The target is a nuclear transport factor 2 family protein from Bacteroidota.

Target sequence: MRTLNNIFLKTGFIFCALLFISCNETKKEDSVMAEQEIPMLEAASQEYADLAQKTLELLSEFDLETWKEYLADDVEWYWPDGNSETRHTIKGKEELIMWWKNWKETTGGQMSFTNNTFLPIKVNKASNYYKLVGTGVLAYTDLTISLQDKSTSVRQHIVFMFDENKKISHALLYYDRTGIIELTNVVIGETE

Starting nanobody, numbered sequentially along the chain: QVQLQESGGGLVQPGGSLRLSCIASGRNLFIYKVGWFRQVPGKERTFVSGIYWFGESTYYVNSVKGRFTISRDRAKNTVYLQMNSLKPEDTAVYYCAAALGQGDYDYWGQGTQVTVSS

Co-folded model of the target and the binder:
């Protein structure tokens, strides 16, 4: 004989409480779980890897007039010297072009990129490691610098980030500078 | 070869200001960075401030941050050190140094005396 318990539960108090509480908590929990399914990093279109490869080809050919059309006007270029607060940074497309022209004029240098790997990525959430949201490419290359018939080669990592117009907005370079510095100093010393 | 010439040193009272200049000369220079160093008699030269020839990056030792400002004029091949709120401990010979290529500070001026005294 449980009719009295059922009537008491059905006649108001439990019916109202169960319906309102259960609905609200279920909706809230489902919403939270859906947001947590977005990964911080995911693969991006191969198109961006092709853009990164093309920019390295143009730079190796020293076609700066075509190369600059792949850059944002406010591009930021980070050299591998110093630490995160002191690394050499060039901001602005025109300043970056002037650096490369000066390098070519003073050294006569040539560069090439071989054994290349391009990994296109999308950064969905900023973090302590990736502060820029958007599409980028992790590039891995053998950089060879040749000055006056002497050369050196290093393994280089480049992080490219792209803006909404598919222009390079940031390039962060990582490589061992020792061999390049030594080669450059020898060549500059010979011309002086 | 590069030649560096400093100017603008002198005697100034505490709280005063001086502006040092460093003019680089030579043909087809590949200037990487320029720095100011200072030396007190009987002690080693110490870094004060530096600037890259391209880009906007500047560096200061903690003891001069907010008081000294480094700048450059590429058209004149000149680097400046504006020194404000000078203190007696800033008294030293100040040297300009340049790194060419992507190398180290290998080229030095003759120095200019800065004396901060009441």
């Amino acid at each position: 004989m449980r009719t009295l318990n059922n009537i008491f539960l059905k006649t108001g108090f439990i019916f109202c409480a169960l319906l309102f509480i259960s609905c609200n908590e279920t909706k809230k929990e489902d919403s939270v779980m859906a947001e947590q399914e977005i990964p911080m990093l995911e693969a991006a279109s191969q198109e961006y890897a092709d853009l990164a490869q093309k920019t390295l080809e143009l730079l190796s050919e020293f076609d700066l007039e075509t190369w600059k059309e792949y850059l944002a006007d406010d591009v930021e270029w980070y050299w591998p010297d110093g630490n995160s607060e002191t690394r050499h940074t060039i901001k602005g497309k025109e300043e970056l072009i002037m650096w490369w022209k000066n390098w070519k004029e003073t050294t006569g240098g040539q560069m090439s990129f071989t054994n290349n790997t391009f990994l296109p990525i999308k950064v969905n959430k900023a973090s302590n490691y990736y502060k820029l949201v958007g599409t980028g490419v992790l590039a891995y290359t053998d950089l060879t610098i040749s000055l006056q018939d002497k050369s050196t080669s290093v393994r280089q990592h480049i992080v490219f980030m792209f803006d909404e117009n598919k222009k390079i907005s940031h390039a962060l370079l990582y490589y061992d500078r020792t061999g390049i510095i030594e080669l450059t100093n020898v060549v500059i010393g010979e011309t002086e | 070869q590069v030649q560096l010439q400093e100017s603008g040193g002198g005697l100034v009272q505490p709280g005063g200001s001086l502006r040092l200049s460093c003019i680089a000369s030579g043909r087809n220079l590949f200037i990487y960075k320029v720095g100011w160093f200072r030396q007190v008699p009987g002690k080693e030269r110490t870094f004060v401030s530096g600037i890259y020839w391209f880009g906007e990056s500047t560096y200061y030792v903690n003891s001069v941050k907010g008081r000294f400002t480094i700048s450059r004029d590429r058209a004149k091949n000149t680097v400046y050190l504006q020194m404000n709120s000078l203190k007696p401990e800033d008294t030293a010979v100040y040297y300009c140094a340049a790194a060419l290529g992507q190398g180290d500070y290998d080229y030095w001026g003759q120095g200019t005396q800065v004396t901060v005294s009441s």

Every structure and binding effect described here is a computational prediction, not a measurement.

The first trial puts phenylalanine in place of the binder's Tyr59 (CDR2) and tyrosine in place of Gln102 (CDR3). Tyr59 rests on the target's Thr86 and hydrogen-bonds to its backbone, while Gln102 makes a backbone hydrogen bond to the target's Arg177. The computed call for this pair is that binding is up. Phe59 still lies on Thr86, without the hydrogen bond. Tyr102 settles against the target's helical Ile181 and Thr184 and makes a backbone hydrogen bond to Asn185. Covering that nonpolar surface with a ring is the likely gain, though neither change is tested alone. Both enter the baseline, the best design so far.

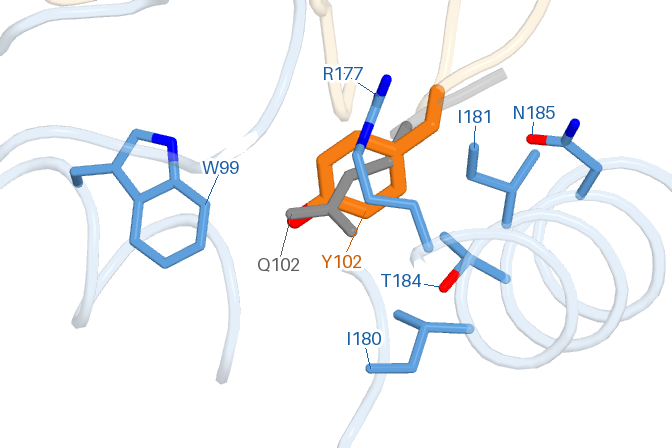
Tyrosine in place of Gln102 near the target's Arg177, Ile181, Thr184 and Asn185, with the old side chain gray, the new one orange and target residues blue. Here and below, any dashes link polar atoms that lie close in one sampled model; only those that persist from model to model count as bonds in the text.

Next come histidine in place of Asn28 (CDR1) and glycine in place of Tyr52 (CDR2). Asn28 only grazes the target's Thr106, whereas Tyr52 lies against the target's His88 and hydrogen-bonds to Asp81 and the Thr86 backbone. The modelled interface is plausibly far less stable, and the baseline stays. No reliable binding pose emerges. I suspect mainly position 52, since glycine offers neither a ring nor a hydroxyl to this target loop.

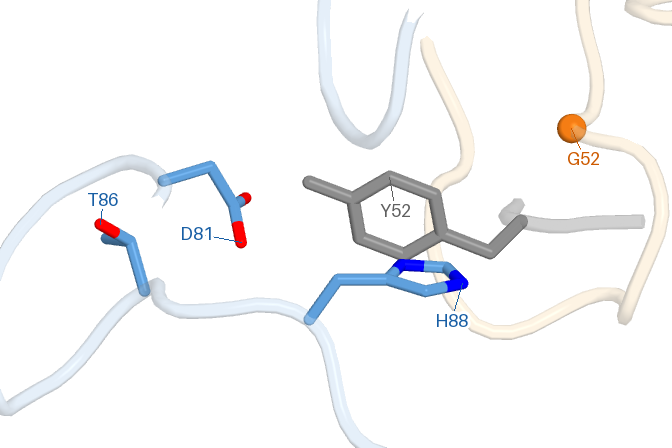
Glycine in place of Tyr52, with the target's Asp81, Thr86 and His88.

The third trial has asparagine in place of Leu29 (CDR1) and threonine in place of Gly101 (CDR3). Leu29 brushes the target's Asn102 and Thr106, and Gly101 its Thr184, Asn185 and Ile188. Relative to the baseline, this variant is predicted to bind much worse, and it is dropped. It cannot be placed on the target with confidence. Such light contacts don't explain the result, although either residue could matter for the shape of its loop.

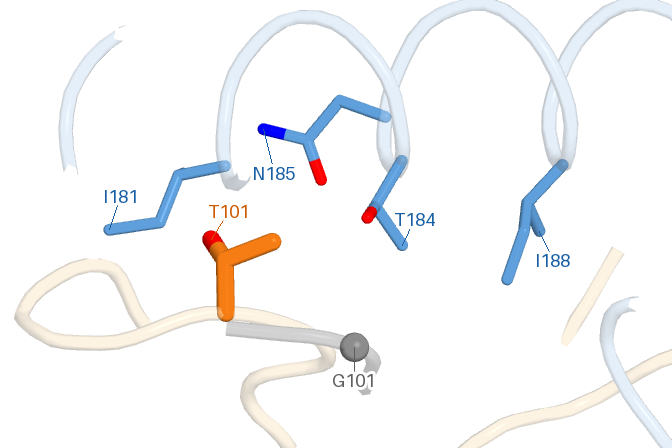
Threonine in place of Gly101, with the target's Ile181, Thr184, Asn185 and Ile188.

In CDR2, the fourth trial tries aspartate in place of Glu56 and arginine in place of Ser57. Both old residues skim the target's Thr89, and Ser57 also skims Arg87. Carrying these changes, the binder is expected to bind much like the baseline, so neither is kept. Asp56 remains marginal, while Arg57 lies along the target's Glu85 and hydrogen-bonds to the backbone of Ser84, Glu85 and Arg87. The cost of desolvating and immobilizing a long, charged side chain may cancel those bonds.

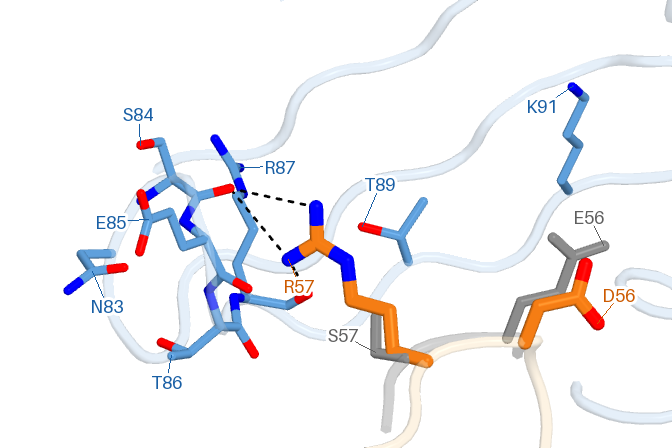
Arginine in place of Ser57 and aspartate in place of Glu56, with the target's Ser84, Glu85, Arg87 and Thr89.

The fifth trial combines tyrosine in place of the peripheral Leu29 with aspartate in place of Phe54 (CDR2). Phe54 nestles among the target's Ile90, Met98, Trp99 and Asn102, and its backbone hydrogen-bonds to His88. Introducing the pair sharply decreases predicted affinity, and the baseline holds. There is no dependable pose to inspect. A carboxylate in that largely hydrophobic pocket, close to the target's Glu95, seems the likelier problem, but Tyr29 could contribute.

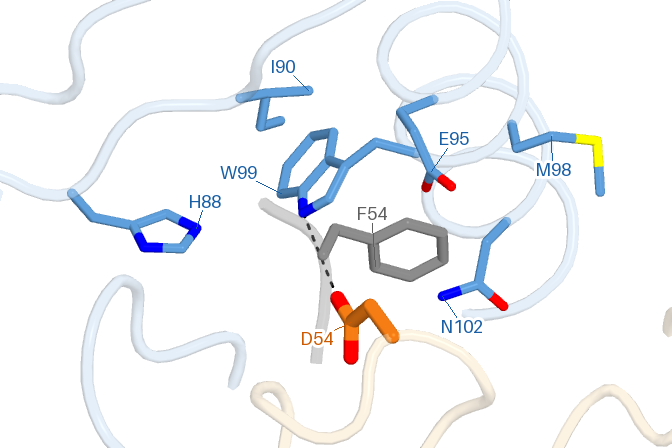
Aspartate in place of Phe54, with the target's Ile90, Glu95, Met98, Trp99 and Asn102.

The sixth trial is a single change in CDR1, serine in place of Phe30, whose ring contacts the target's Trp99, Trp103, Thr106, Thr107, Thr184 and Ile188. Here the prediction is that binding is far down, so Phe30 stays. Serine retains only Thr106. The binder's Tyr32 picks up the target's His88 and Trp99 but loses Arg177, Tyr52 loses its bond to the target's Thr86, and Tyr102 leaves the target's Ile181. The ring apparently fills a hydrophobic hollow between helices and steadies the surrounding interface.

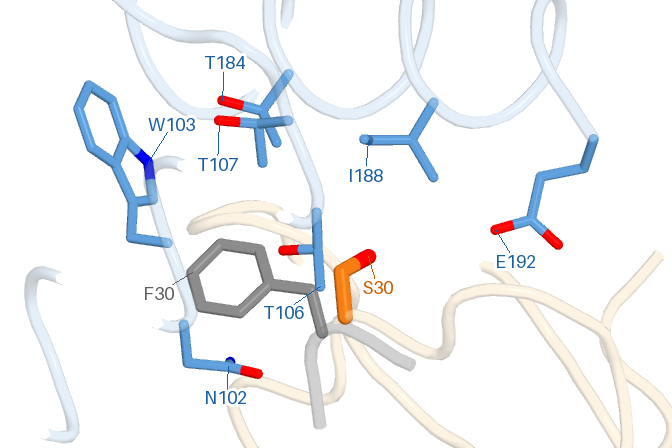
Serine in place of Phe30, with the target's Trp103, Thr106, Thr107, Thr184 and Ile188.

The seventh trial uses lysine in place of Tyr52 and tyrosine in place of Phe59. Tyr52 engages the target's Asp81, Thr86 and His88, and Phe59 leans on Thr86. The computed interface is plausibly much less stable, and both changes are discarded. No convincing pose is found. Since the starting design accommodates Tyr59, lysine is the main suspect. It could in principle pair with Asp81, but it lacks a flat face for His88.

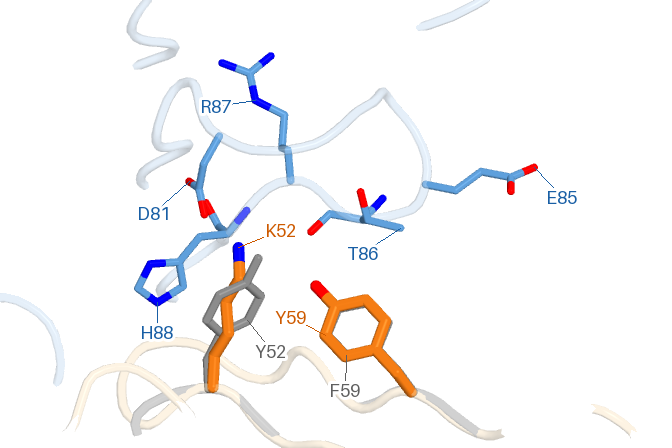
Lysine in place of Tyr52 and tyrosine in place of Phe59, laid onto the earlier design's pose near the target's Asp81, Thr86 and His88.

The eighth trial puts alanine in place of Phe54 and aspartate in place of Gly55. Phe54 occupies the pocket by the target's Ile90, Met98 and Trp99, and the Gly55 backbone hydrogen-bonds to the target's Glu95. Against the baseline, the modelled variant probably binds far worse, and it is set aside. Its placement is uncertain. Alanine would leave the pocket mostly empty, and aspartate would bring negative charge toward Glu95 while restricting the turn. Either could be enough.

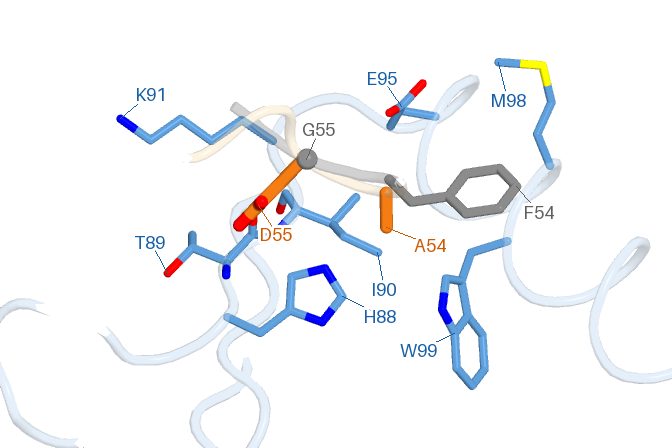
Alanine in place of Phe54 and aspartate in place of Gly55, laid onto the earlier design's pose near the target's Ile90, Glu95, Met98 and Trp99.

The ninth trial pairs tryptophan in place of Tyr32 (CDR1) with glutamate in place of Gly103 (CDR3). Tyr32 hydrogen-bonds to the target's Asp81 and Arg177, and Gly103 hardly reaches its Asn185. With these changes, the binder is predicted to bind worse than the baseline, which stands. Trp32 presses against the target's Trp79, Asp81, His88 and Trp99 without the hydroxyl's bonds, Glu103 meets the target's Ile181, and Phe30 slips off the target's Thr106. Added packing may not repay the lost bond to Asp81, and a charge beside isoleucine could also cost something.

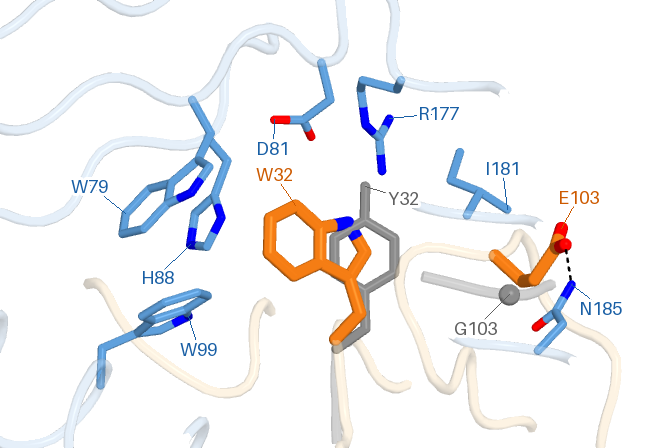
Tryptophan in place of Tyr32 and glutamate in place of Gly103, with the target's Trp79, Asp81, His88, Trp99, Arg177 and Ile181.

The tenth trial has tyrosine in place of Ser57 and serine in place of Tyr102. Ser57 sits lightly by the target's Arg87 and Thr89, while Tyr102 covers its Ile181 and Thr184. Making these changes greatly lowers the expected affinity, so neither is adopted. The complex has no trustworthy pose. Serine would uncover the nonpolar helix face, but the starting design manages without a ring there, so crowding by Tyr57 may share the blame.

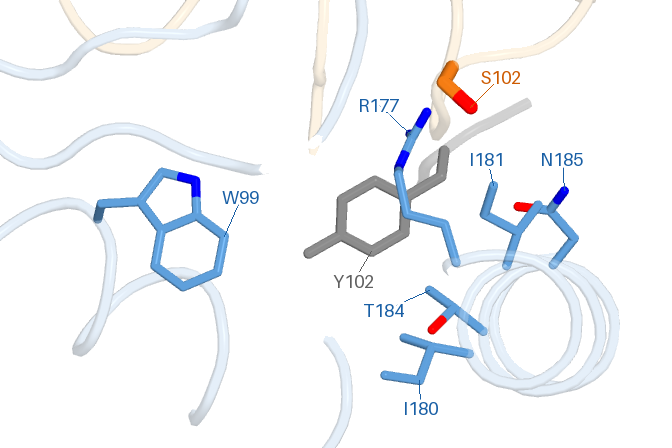
Serine in place of Tyr102, laid onto the earlier design's pose near the target's Trp99, Ile180, Ile181 and Thr184.

The eleventh trial makes one change, glutamine in place of Ser57, at the fringe of the target's Arg87 and Thr89. The predicted call is that binding is up. Gln57 hydrogen-bonds to the backbone of both residues and lies against the target's His88 and Thr89. Its neutral amide can both donate and accept, and it seems to have the right reach for this exposed backbone, without arginine's charge or tyrosine's bulk. Gln57 joins the baseline.

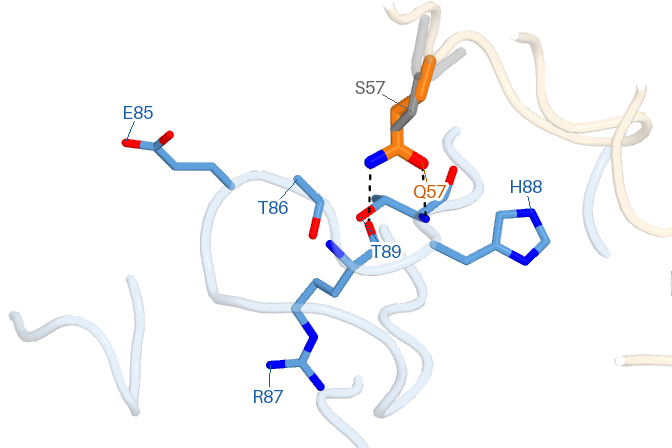
Glutamine in place of Ser57, with the target's Arg87, His88 and Thr89.

The twelfth trial tests asparagine in place of Asp104, a CDR3 residue with no lasting target contact. The modelled interface is plausibly as stable as before, and the baseline is unchanged. Asn104 also stays clear of the target, which would explain the indifference. The bond from the binder's Tyr32 to the target's Arg177 disappears, suggesting that it is dispensable.

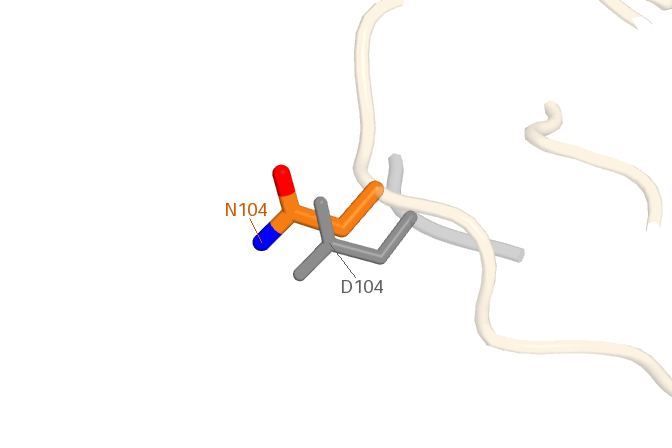
Asparagine in place of Asp104, with no target residue close enough to be drawn.

The thirteenth trial brings isoleucine in place of Phe30 and asparagine in place of Gln57. Phe30 spans the hollow from the target's Trp99 and Trp103 to Thr184 and Ile188, and Gln57 holds the target's Arg87 to Thr89. Compared with the baseline, predicted binding is probably far worse, and the pair is rejected. Ile30 keeps the target's Trp103, Thr106 and Thr107 but misses Trp99, Thr184 and Ile188. Asn57 retains the backbone bonds without the packing. Tyr52 also loses its bond to the target's Thr86, and Tyr102 its contact with the target's Thr184. Both replacements look too small, even though isoleucine is hydrophobic.

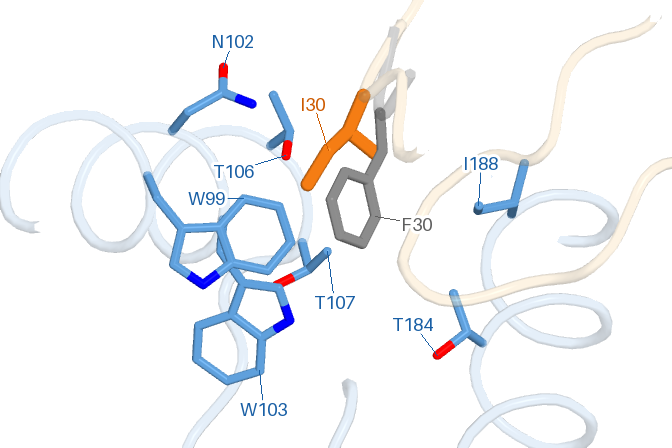
Isoleucine in place of Phe30, with the target's Trp99, Trp103, Thr106, Thr107, Thr184 and Ile188.

The fourteenth trial puts isoleucine in place of Phe59, which rests on the target's Thr86, and glutamate in place of Asp106 (CDR3), which sits near the target's similarly charged Glu190. Carrying both, the binder is computed to bind much worse than the baseline, and neither is retained. Ile59 scarcely reaches Thr86, and Glu106 just brushes the target's Asn185. Gln57 trades its packing on the target's Thr89 for a bond to the Thr86 backbone, and the binder's Gln1 meets the target's Glu192. Losing the flat ring may loosen CDR2, while glutamate keeps the negative charge.

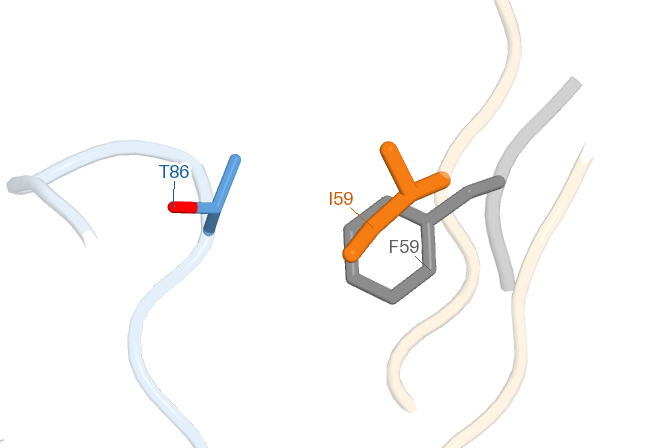
Isoleucine in place of Phe59, with the target's Thr86.

The fifteenth trial tries phenylalanine in place of Leu29 and asparagine in place of Leu100 (CDR3). Leu29 grazes the target's Asn102 and Thr106, and Leu100 contacts the target's Ile188 and makes a backbone hydrogen bond to Glu190. Introducing these decreases predicted affinity, so the baseline remains. Phe29 only skims Thr106, and Asn100 only skims the target's Asn185 and Ile188. Phe30 loses the target's Thr184, and Tyr32 its bond to the target's Arg177. A polar amide may suit Ile188 poorly, though Phe29 could also be responsible.

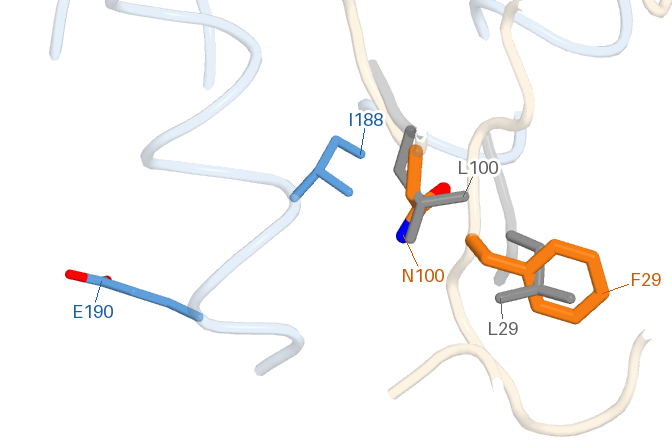
Asparagine in place of Leu100 and phenylalanine in place of Leu29, with the target's Ile188 and Glu190.

The sixteenth trial uses isoleucine in place of Leu100, which contacts the target's Ile188 and Glu190, and asparagine in place of Asp106, near that same glutamate. The modelled call is that binding is up, and both changes are kept. Each new residue lightly touches the target's Asn185, with Ile100 also brushing Ile188. Tyr102 gains a hydrogen bond to the target's Trp103 and a backbone bond to Thr184. Meanwhile Phe30 gives up the target's Thr106 and Thr184, and Tyr32 its bond to the target's Arg177. Relieved charge repulsion and a better-seated CDR3 are plausible reasons, but the changes cannot be separated.

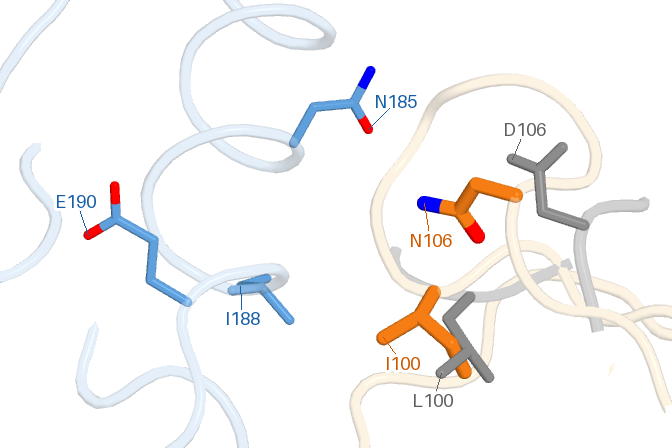
Isoleucine in place of Leu100 and asparagine in place of Asp106, with the target's Asn185, Ile188 and Glu190.

That variant is the best overall. It carries Gln57, Phe59, Ile100, Tyr102 and Asn106, has a confidently modelled interface, and is predicted to bind far better than the starting nanobody.

Final sequence: QVQLQESGGGLVQPGGSLRLSCIASGRNLFIYKVGWFRQVPGKERTFVSGIYWFGEQTFYVNSVKGRFTISRDRAKNTVYLQMNSLKPEDTAVYYCAAAIGYGDYNYWGQGTQVTVSS

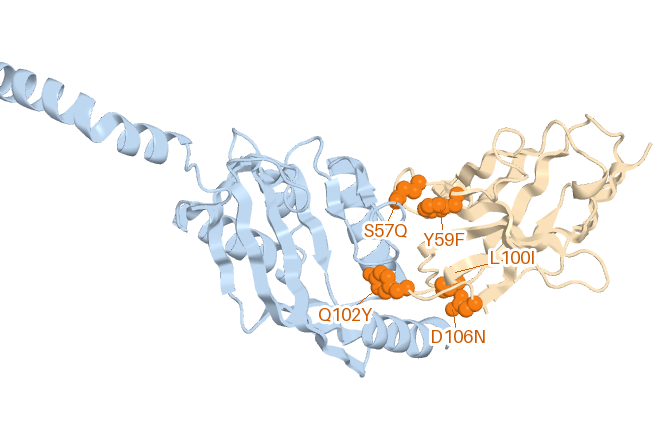
The whole final complex, with the target pale blue, the binder pale orange and the side chains that differ from the start as orange spheres.

For this target, the predictions favor aromatic rings on the hydrophobic patches of its helices. The binder's Phe30 sits against Trp99, Trp103 and Ile188, its Phe54 against Ile90, Met98 and Trp99, and its Tyr102 against Trp99, Ile180, Ile181 and Thr184. Phe30 has the most direct evidence, since the others change only in pairs.

Along the target's Asp81 to Thr89 stretch, they favor neutral side chains that combine packing with hydrogen bonds: tyrosines at binder positions 32 and 52 for Asp81 and His88, and glutamine at 57 for the exposed backbone. A flat ring at 59 suits the target's Thr86. The target's Glu95 is met by the binder's Gly55 backbone and by salt bridges from framework Arg72 and Arg74, though those arginines are never varied. Near the target's Ile188 and Glu190, the predictions lean toward a hydrophobic residue at binder position 100 and a neutral one at 106.

They argue against shrinking the rings, putting charge in the Phe54 pocket, or placing acids near the target's Glu95 and Glu190. They also suggest caution with the binder's Leu29 and glycines 55, 101 and 103, since every variant that alters one of them is predicted to bind worse, albeit always alongside another change.